The starting design is a 63-residue helical minibinder that rests its second and third helices against phosphoribosyl-AMP cyclohydrolase from Bacillota. Every complex described here is a computed model, and every binding outcome is predicted from those models rather than measured.

Target sequence: MVKLMAGEIINENEFVAVPFQAEISWDELKKDASGLVPCIVQDYKTGQVLMLAYMNEAAYLETAATGTMCYYSRSRNSRWLKGETSGHFQYVKSLYADCDKDTLLAKVAQKGAACHTGSYSCFFNKITE

Starting design: DPEAERLIREAEEVIAKFPPEHAKPYRKYVESLKRLYREGKMTLDEYLKWLRGFLAEAKRQAQ

Predicted complex (target, then binder):
């Protein structure tokens, strides 16, 4: 249940699943050799890159239908609704395809962590310096 | 497949409780899963997994 409090509206509205109509069909996207499309995931407010994951057609369609990010797990060969177990859902604010339509960019409101380690972003192991 | 038919029927019952504008994309998605399976783009095991996951999500939305 969404609660409405003074100064809390943005937080409650931020984590809201809003179905959307995909203006680019799955068939228009260029799939990789495994029939998948990579998706870069960013925090919609800060621009922080949170993770990279893959979609098959069913995941793409479920994401549009629910307004929450659904992926295809290559390691498990199965459906991966982000947050289904942890509660750390990613609520879609916008979704883009790149110029070649072979990569997706999702801007999301993320509740909790992207990474199973508990980190907000999966990109925390610095290689430079 | 009888299990798939049961899952679809249950999902449609849950979706029917949504406001019309919310129900429409969920119904479209169910039809898309049926099409993917019919076209051989999903194995039966994949189809059932996706139907079960979607039903669970629809039930959360109905709360």
């Amino acid at each position: 249940m969404v609660k409405l409090m003074a100064g809390e509206i943005i937080n409650e509205n931020e984590f809201v699943a809003v179905p959307f109509q995909a203006e680019i069909s799955w068939d228009e996207l260029k799939k990789d050799a495994s029939g998948l499309v990579p998706c870069i995931v960013q925090d919609y407010k800060t621009g922080q890159v949170l993770m990279l994951a893959y979609m098959n057609e069913a995941a793409y369609l479920e994401t549009a239908a629910t307004g929450t990010m659904c992926y295809y797990s290559r390691s498990r060969n199965s459906r991966w609704l982000k947050g289904e177990t942890s509660g750390h859902f990613q609520y879609v604010k916008s979704l883009y395809a790149d110029c070649d339509k072979d990569t997706l960019l999702a801007k999301v409101a993320q509740k909790g962590a992207a990474c199973h380690t508990g980190s907000y972003s999966c990109f925390f192991n610095k290689i430079t310096e | 497949d009888p299990e798939a038919e049961r899952l679809i029927r249950e999902a449609e019952e849950v979706i029917a409780k949504f406001p019309p504008e919310h129900a429409k994309p969920y119904r479209k998605y169910v039809e898309s899963l049926k099409r993917l399976y019919r076209e051989g783009k999903m194995t039966l095991d994949e189809y059932l997994k996706w139907l079960r996951g979607f039903l669970a999500e629809a039930k959360r939305q109905a709360q």

Much of the interface centers on a target helix that includes Glu57 through Thr66. From binder helix 2, Tyr26, Tyr29 and Leu36 lie against this helix, while Pro25 and Lys28 reach target Pro19 and Gln21, respectively. Binder Arg35 and the loop residue Lys41 form salt bridges with target Glu57. On binder helix 3, Trp50 sits between the target helix and the strand carrying target Arg79, Gly53 makes a backbone hydrogen bond to that arginine, and Phe54 leans on target Glu62. Farther along, binder Glu57 meets target Leu81, and binder Arg60 pairs with target Glu84.

Each round makes one substitution in the working design, the best variant up to that point, and is judged against it.

Round 1 makes S32D in binder helix 2, where the serine only grazes target Leu61. Predicted binding is much stronger, and this variant becomes the working design. Asp32 sits more fully against Leu61. The slightly larger side chain may fit this spot better, though contact between an aspartate and a leucine does not by itself explain so large a gain.

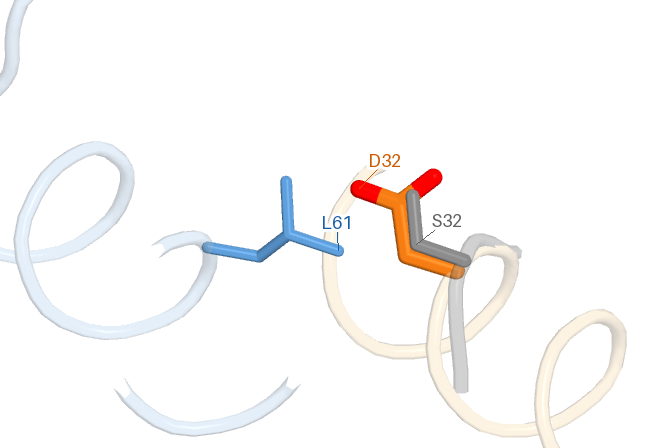
S32D beside target Leu61, with the old side chain in gray, the new one in orange and the target in blue. In every panel, a dashed line is a polar contact in that particular model; the description keeps to bonds found in a majority of the models.

Round 2 tries G53K in helix 3, replacing the glycine whose backbone hydrogen-bonds to target Arg79. The variant has much weaker predicted binding and is dropped. Lys53 lies against Arg79, but the hydrogen bond is gone and binder Phe54 leaves target Glu62, although binder Arg35 gains a salt bridge to target Glu57. A long side chain probably holds the helix away from the target strand, and this one also puts positive charge beside an arginine.

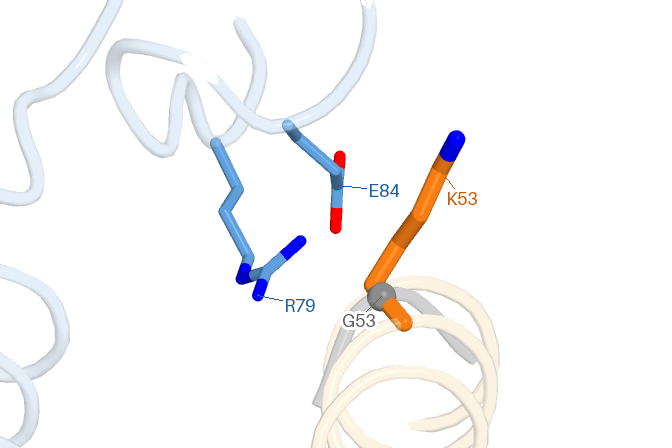
G53K with target Arg79 and Glu84.

In round 3, L33F changes a helix 2 leucine that makes only glancing contact with target Ala58. Predicted binding comes out far weaker, so Leu33 stays. The phenylalanine does rest on Ala58, but binder Asp32 comes off target Leu61 and binder Phe54 off target Glu62. The ring seems to act as a wedge, making its own contact at the expense of the fit along both helices.

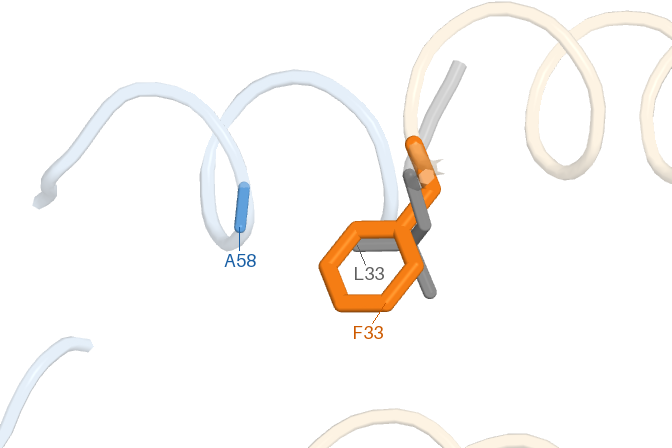
L33F next to target Ala58.

Round 4 tests D32L, exchanging the aspartate that lies against target Leu61 for leucine. Predicted binding is much weaker, and Asp32 is retained. The model gives no reliable placement for the binder, so there are no new contacts to interpret. A hydrophobic neighbor on the target is apparently not reason enough to make this position hydrophobic.

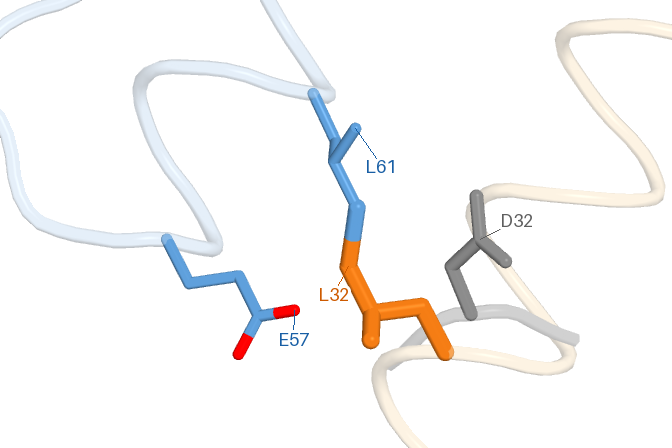
D32L with target Glu57 and Leu61.

Round 5 brings A56L to helix 3, where the alanine just brushes target Glu84. Predicted binding is essentially unchanged, and the working design keeps Ala56. Leucine makes the same marginal contact, which suggests that the added bulk finds room but little to grip.

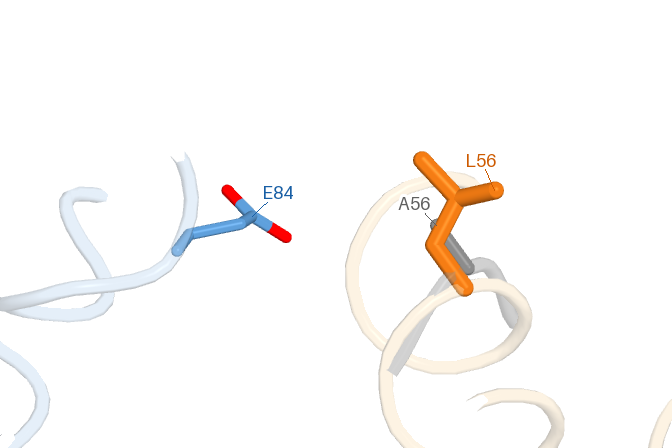
A56L near target Glu84.

Round 6 makes W50D. This helix 3 tryptophan contacts target Asn56, Ala58 and Ala59, as well as Tyr72 and Arg79 on the target's strands. The result is far weaker predicted binding, and the substitution is discarded. Asp50 reaches only Arg79, and binder Phase54 loses target Glu62. A carboxylate near an arginine likely cannot compensate for a broad ring that spans helix and strands.

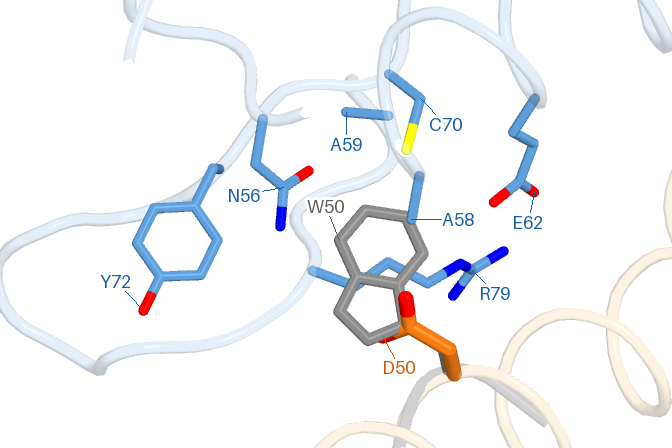
W50D among target Asn56, Ala58, Ala59, Glu62, Cys70, Tyr72 and Arg79.

Round 7 puts W50R at the same site, where the tryptophan lies between the target's helix alanines and its Arg79. Predicted binding is much weaker, leaving Trp50 in place. No dependable arrangement of the complex emerges. Arginine has length but lacks the wide nonpolar face of an indole, and repulsion from target Arg79 may add to the cost.

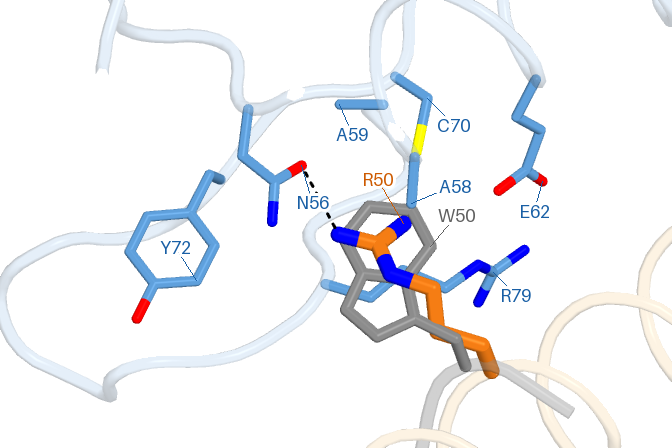
W50R with target Asn56, Ala58, Ala59, Glu62, Cys70, Tyr72 and Arg79.

In round 8, D32E lengthens the acidic side chain resting on target Leu61 by one methylene. The variant is predicted to bind more weakly and is not kept. Glu32 still contacts Leu61, and binder Arg35 gains a salt bridge to target Glu57, so the contacts do not explain the decline. Since glutamate costs less than leucine, and aspartate far outdoes serine, the position appears to favor negative charge on a short side chain.

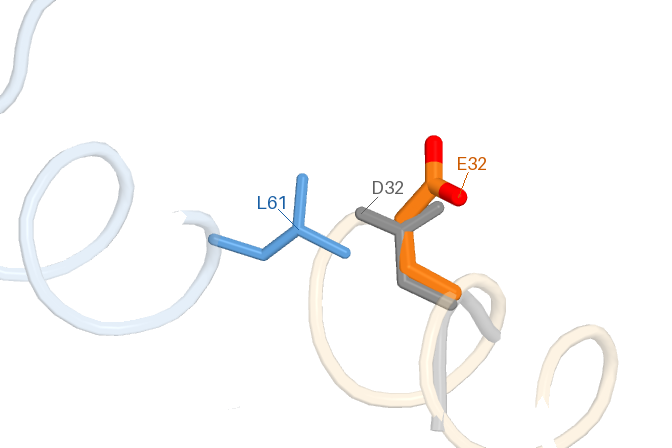
D32E beside target Leu61.

Round 9 tries F54W on the helix 3 phenylalanine that leans on target Glu62. Predicted binding becomes far weaker, and Phe54 remains. Despite its size, Trp54 only skims target Glu62 and Arg79. The larger ring system probably cannot settle into the space that the phenyl ring occupies.

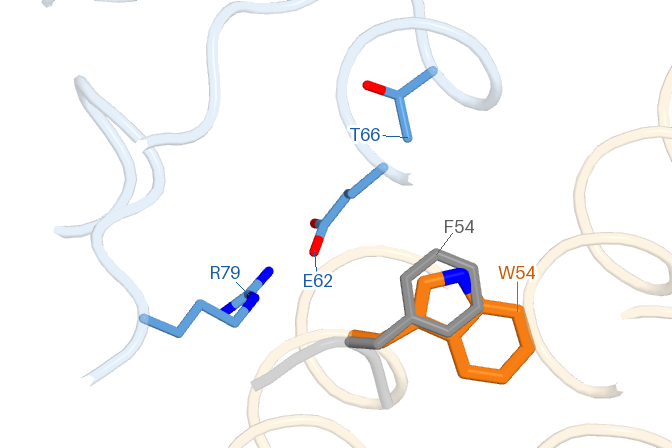
F54W with target Glu62, Thr66 and Arg79.

Round 10 reverses a charge in helix 3 with K49E, at a lysine in faint contact with target Asn77, Ser78 and Arg79. Predicted binding is stronger, and the working design now carries S32D and K49E. Glu49 settles against Ser78 and hydrogen-bonds to the backbone of Arg79. A carboxylate can accept a hydrogen bond from a backbone amide, as a lysine side chain cannot, and it plausibly suits a stretch bearing target Arg76 and Arg79.

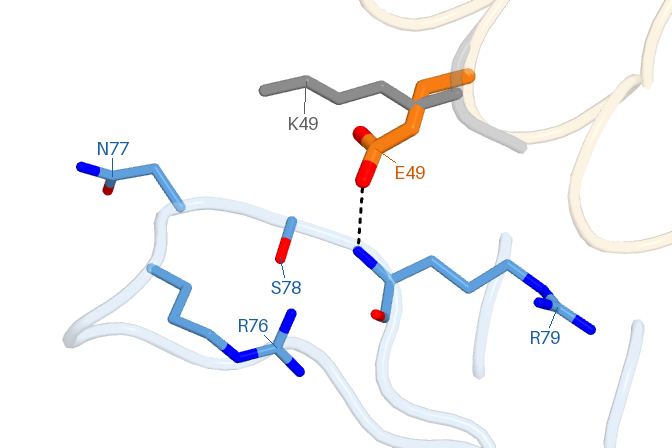
K49E alongside target Arg76, Asn77, Ser78 and Arg79.

Round 11 makes Y29L in helix 2. The tyrosine lies across target Leu61, Glu62 and Ala65 and hydrogen-bonds to the backbone of target Ala58. With leucine, predicted binding is weaker, so Tyr29 stays. Leu29 preserves the packing but not the hydrogen bond, and binder Phase54 slips off target Glu62. Nonpolar bulk seems to do part of the job here, with the tyrosine hydroxyl helping to fix the binder's position on the target helix.

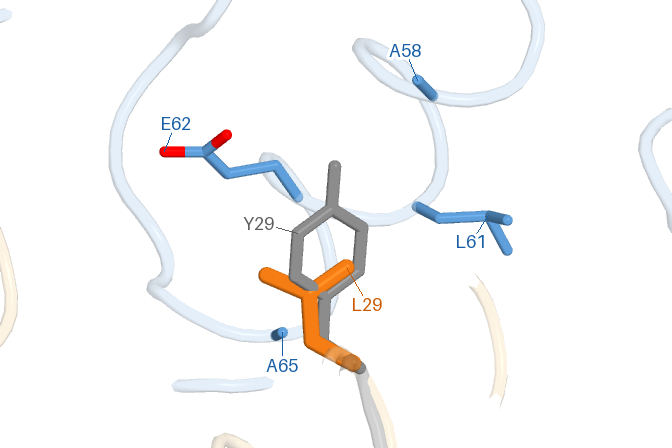
Y29L against target Ala58, Leu61, Glu62 and Ala65.

Round 12 introduces G53E at the glycine that bonds through its backbone to target Arg79. Much weaker predicted binding follows, and Gly53 is kept. Glu53 retains that bond and lies against Arg79, but binder Glu49 loses its own hydrogen bond to the arginine's backbone, and binder Glu57 parts from target Leu81. Side chains of either charge fare badly here, which points to crowding as the likely cause.

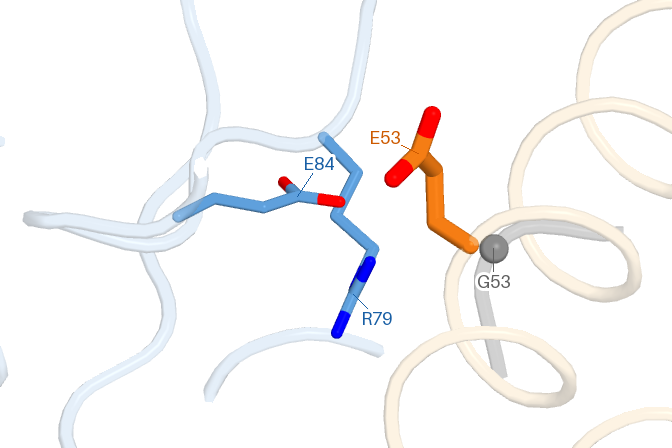
G53E with target Arg79 and Glu84.

In round 13, K41F replaces the binder's loop lysine, which in the working design forms salt bridges with target Asp27 and Glu57. Predicted binding weakens, and the substitution is set aside. Phe41 finds no consistent partner on the target. Binder Arg35 picks up a salt bridge to target Glu57, but this apparently does not replace a positive charge serving both acidic residues.

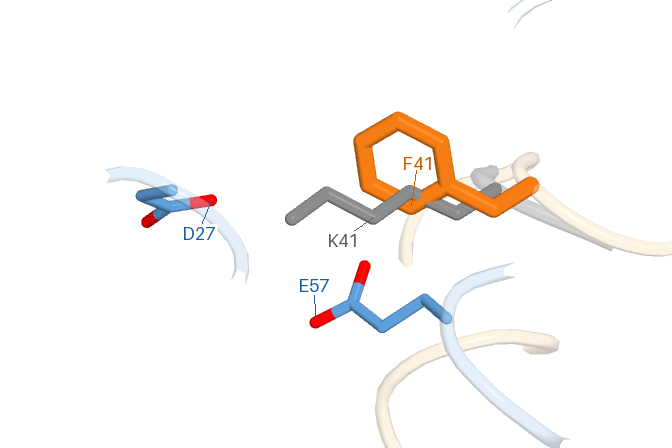
K41F near target Asp27 and Glu57.

Round 14 tests A56K, at the helix 3 alanine lying just within reach of target Glu84. Predicted binding stays about level, and the working design is unchanged. Lys56 makes fuller contact with Glu84 but forms no salt bridge. As with leucine, the side chain may be too peripheral to matter much.

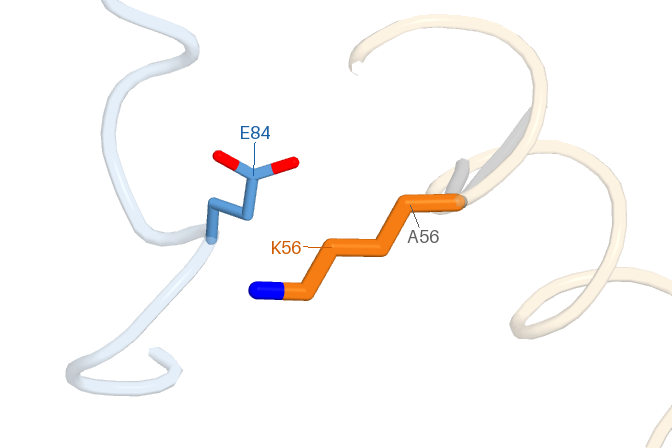
A56K beside target Glu84.

Round 15 repeats F54W, now with Glu49 present in the binder and the phenylalanine still against target Glu62. Predicted binding is again much weaker, and Phe54 is retained. Trp54 merely brushes target Arg79, and binder Tyr26 loses target Thr66, while binder Arg35 gains its salt bridge to target Glu57. The loss on the neighboring helix suggests that the oversized ring shifts how the binder sits.

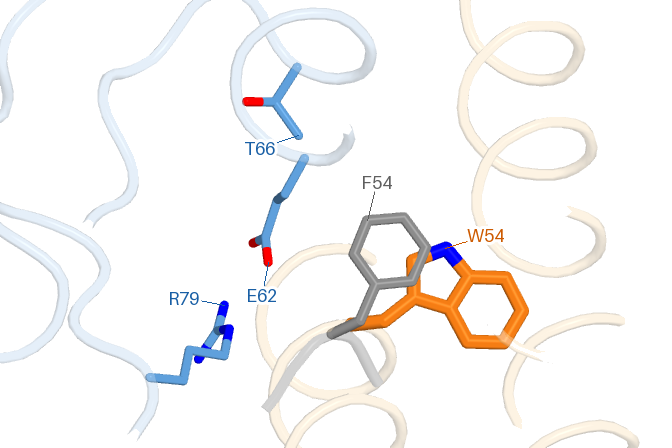
F54W shown with target Glu62, Thr66 and Arg79.

Round 16 swaps one aromatic residue for another with W50Y. The tryptophan at this stage contacts target Asn56, Ala58, Ala59, Cys70 and Arg79. The variant's predicted binding is far weaker, so it is not carried forward. Tyr50 hydrogen-bonds to Asn56 and keeps Ala58 and Arg79, but misses Ala59 and Cys70. Binder Phase54 also loses target Glu62, though binder Arg35 gains target Glu57. Taken with aspartate and arginine, this implies that the site depends on the size and shape of the whole indole.

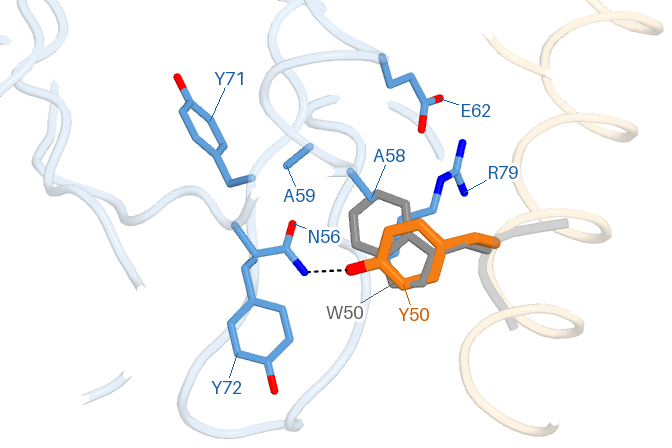
W50Y among target Asn56, Ala58, Ala59, Glu62, Tyr71, Tyr72 and Arg79.

Round 17 returns to D32L, removing the aspartate on target Leu61 from a binder that now includes Glu49. Once more predicted binding is much weaker, and Asp32 stays. The binder again cannot be placed with any certainty. The structural cause remains unclear, but the preference for aspartate over leucine holds in both backgrounds.

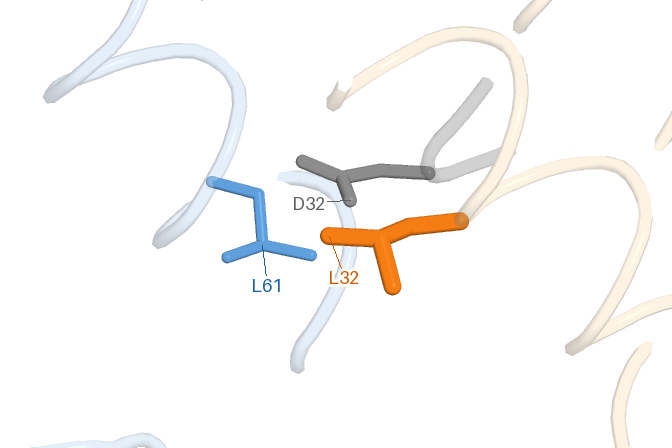
D32L next to target Leu61.

Round 18 makes R60M near the end of helix 3, where the working design's arginine rests on target Phe89. Predicted binding turns out far weaker, and Arg60 is kept. Met60 contacts both target Phe89 and Glu84. Meanwhile binder Glu57 gains packing and a hydrogen bond with target Thr66, but comes close to the like charge of target Glu62. The arginine may be needed to offset this cluster of acidic residues, which a neutral methionine cannot do.

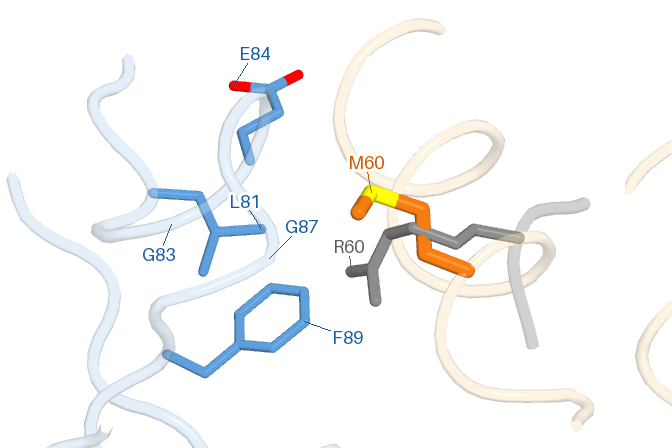
R60M with target Leu81, Gly83, Glu84, Gly87 and Phe89.

Round 19 tries Y26K in helix 2, replacing a tyrosine that lies against target Thr66. Predicted binding is stronger, and the substitution joins the working design. Lys26 hydrogen-bonds to the backbone of target Ala65. Binder His22 now meets target Pro19, binder Arg35 pairs with target Glu57, and binder Glu49 lies against target Arg79, while binder Pro25 gives up target Ala65. Lysine likely suits the exposed carbonyls at the C-terminal end of the target helix, though the accompanying shifts may also contribute.

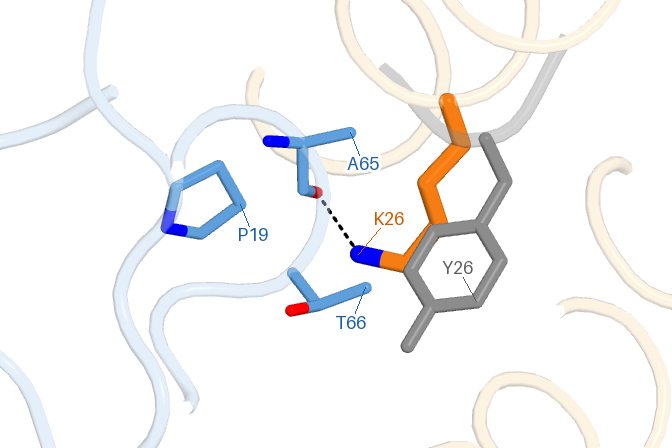
Y26K with target Pro19, Ala65 and Thr66.

The best design of the series combines Y26K, S32D and K49E. Its predicted binding is much stronger than that of the starting design, and its interface is modeled with confidence.

Final design: DPEAERLIREAEEVIAKFPPEHAKPKRKYVEDLKRLYREGKMTLDEYLEWLRGFLAEAKRQAQ

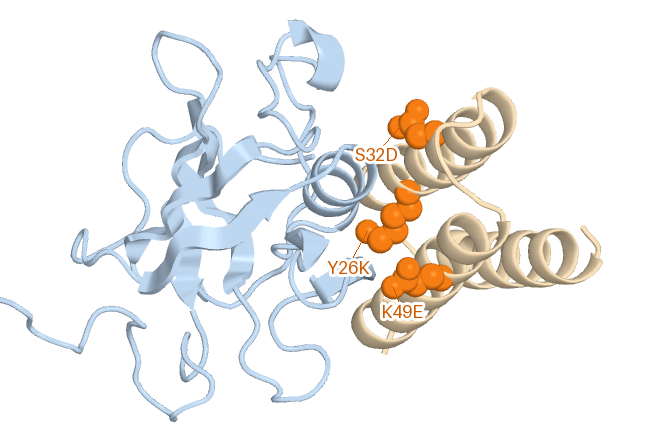
The whole final complex, with the target in pale blue, the binder in pale orange and the side chains that differ from the start as orange spheres.

Against this target, the predictions favor a binder with closely fitted aromatic residues at the center of its interface. Binder Trp50 spans the target's helix and strands, Phe54 covers target Glu62 and Thr66, and binder Tyr29 both packs along the target helix and hydrogen-bonds to it. Binder position 53 does best as glycine, probably because that allows a close approach to target Arg79. Extra bulk at binder positions 33, 53 and 54 is best avoided, as is trading Trp50 for a smaller or charged residue or Tyr29 for leucine.

Around that center, the predictions favor specific charged side chains on the binder: lysine at 26 for the backbone of target Ala65, a short aspartate at 32 beside target Leu61, lysine at 41 for target Glu57, glutamate at 49 for the backbone of target Arg79, and arginine at 60 by target Phe89. The hydrophobic replacements tried at binder positions 32, 41 and 60 all weaken predicted binding, while position 56 accepts alanine, leucine or lysine with little difference.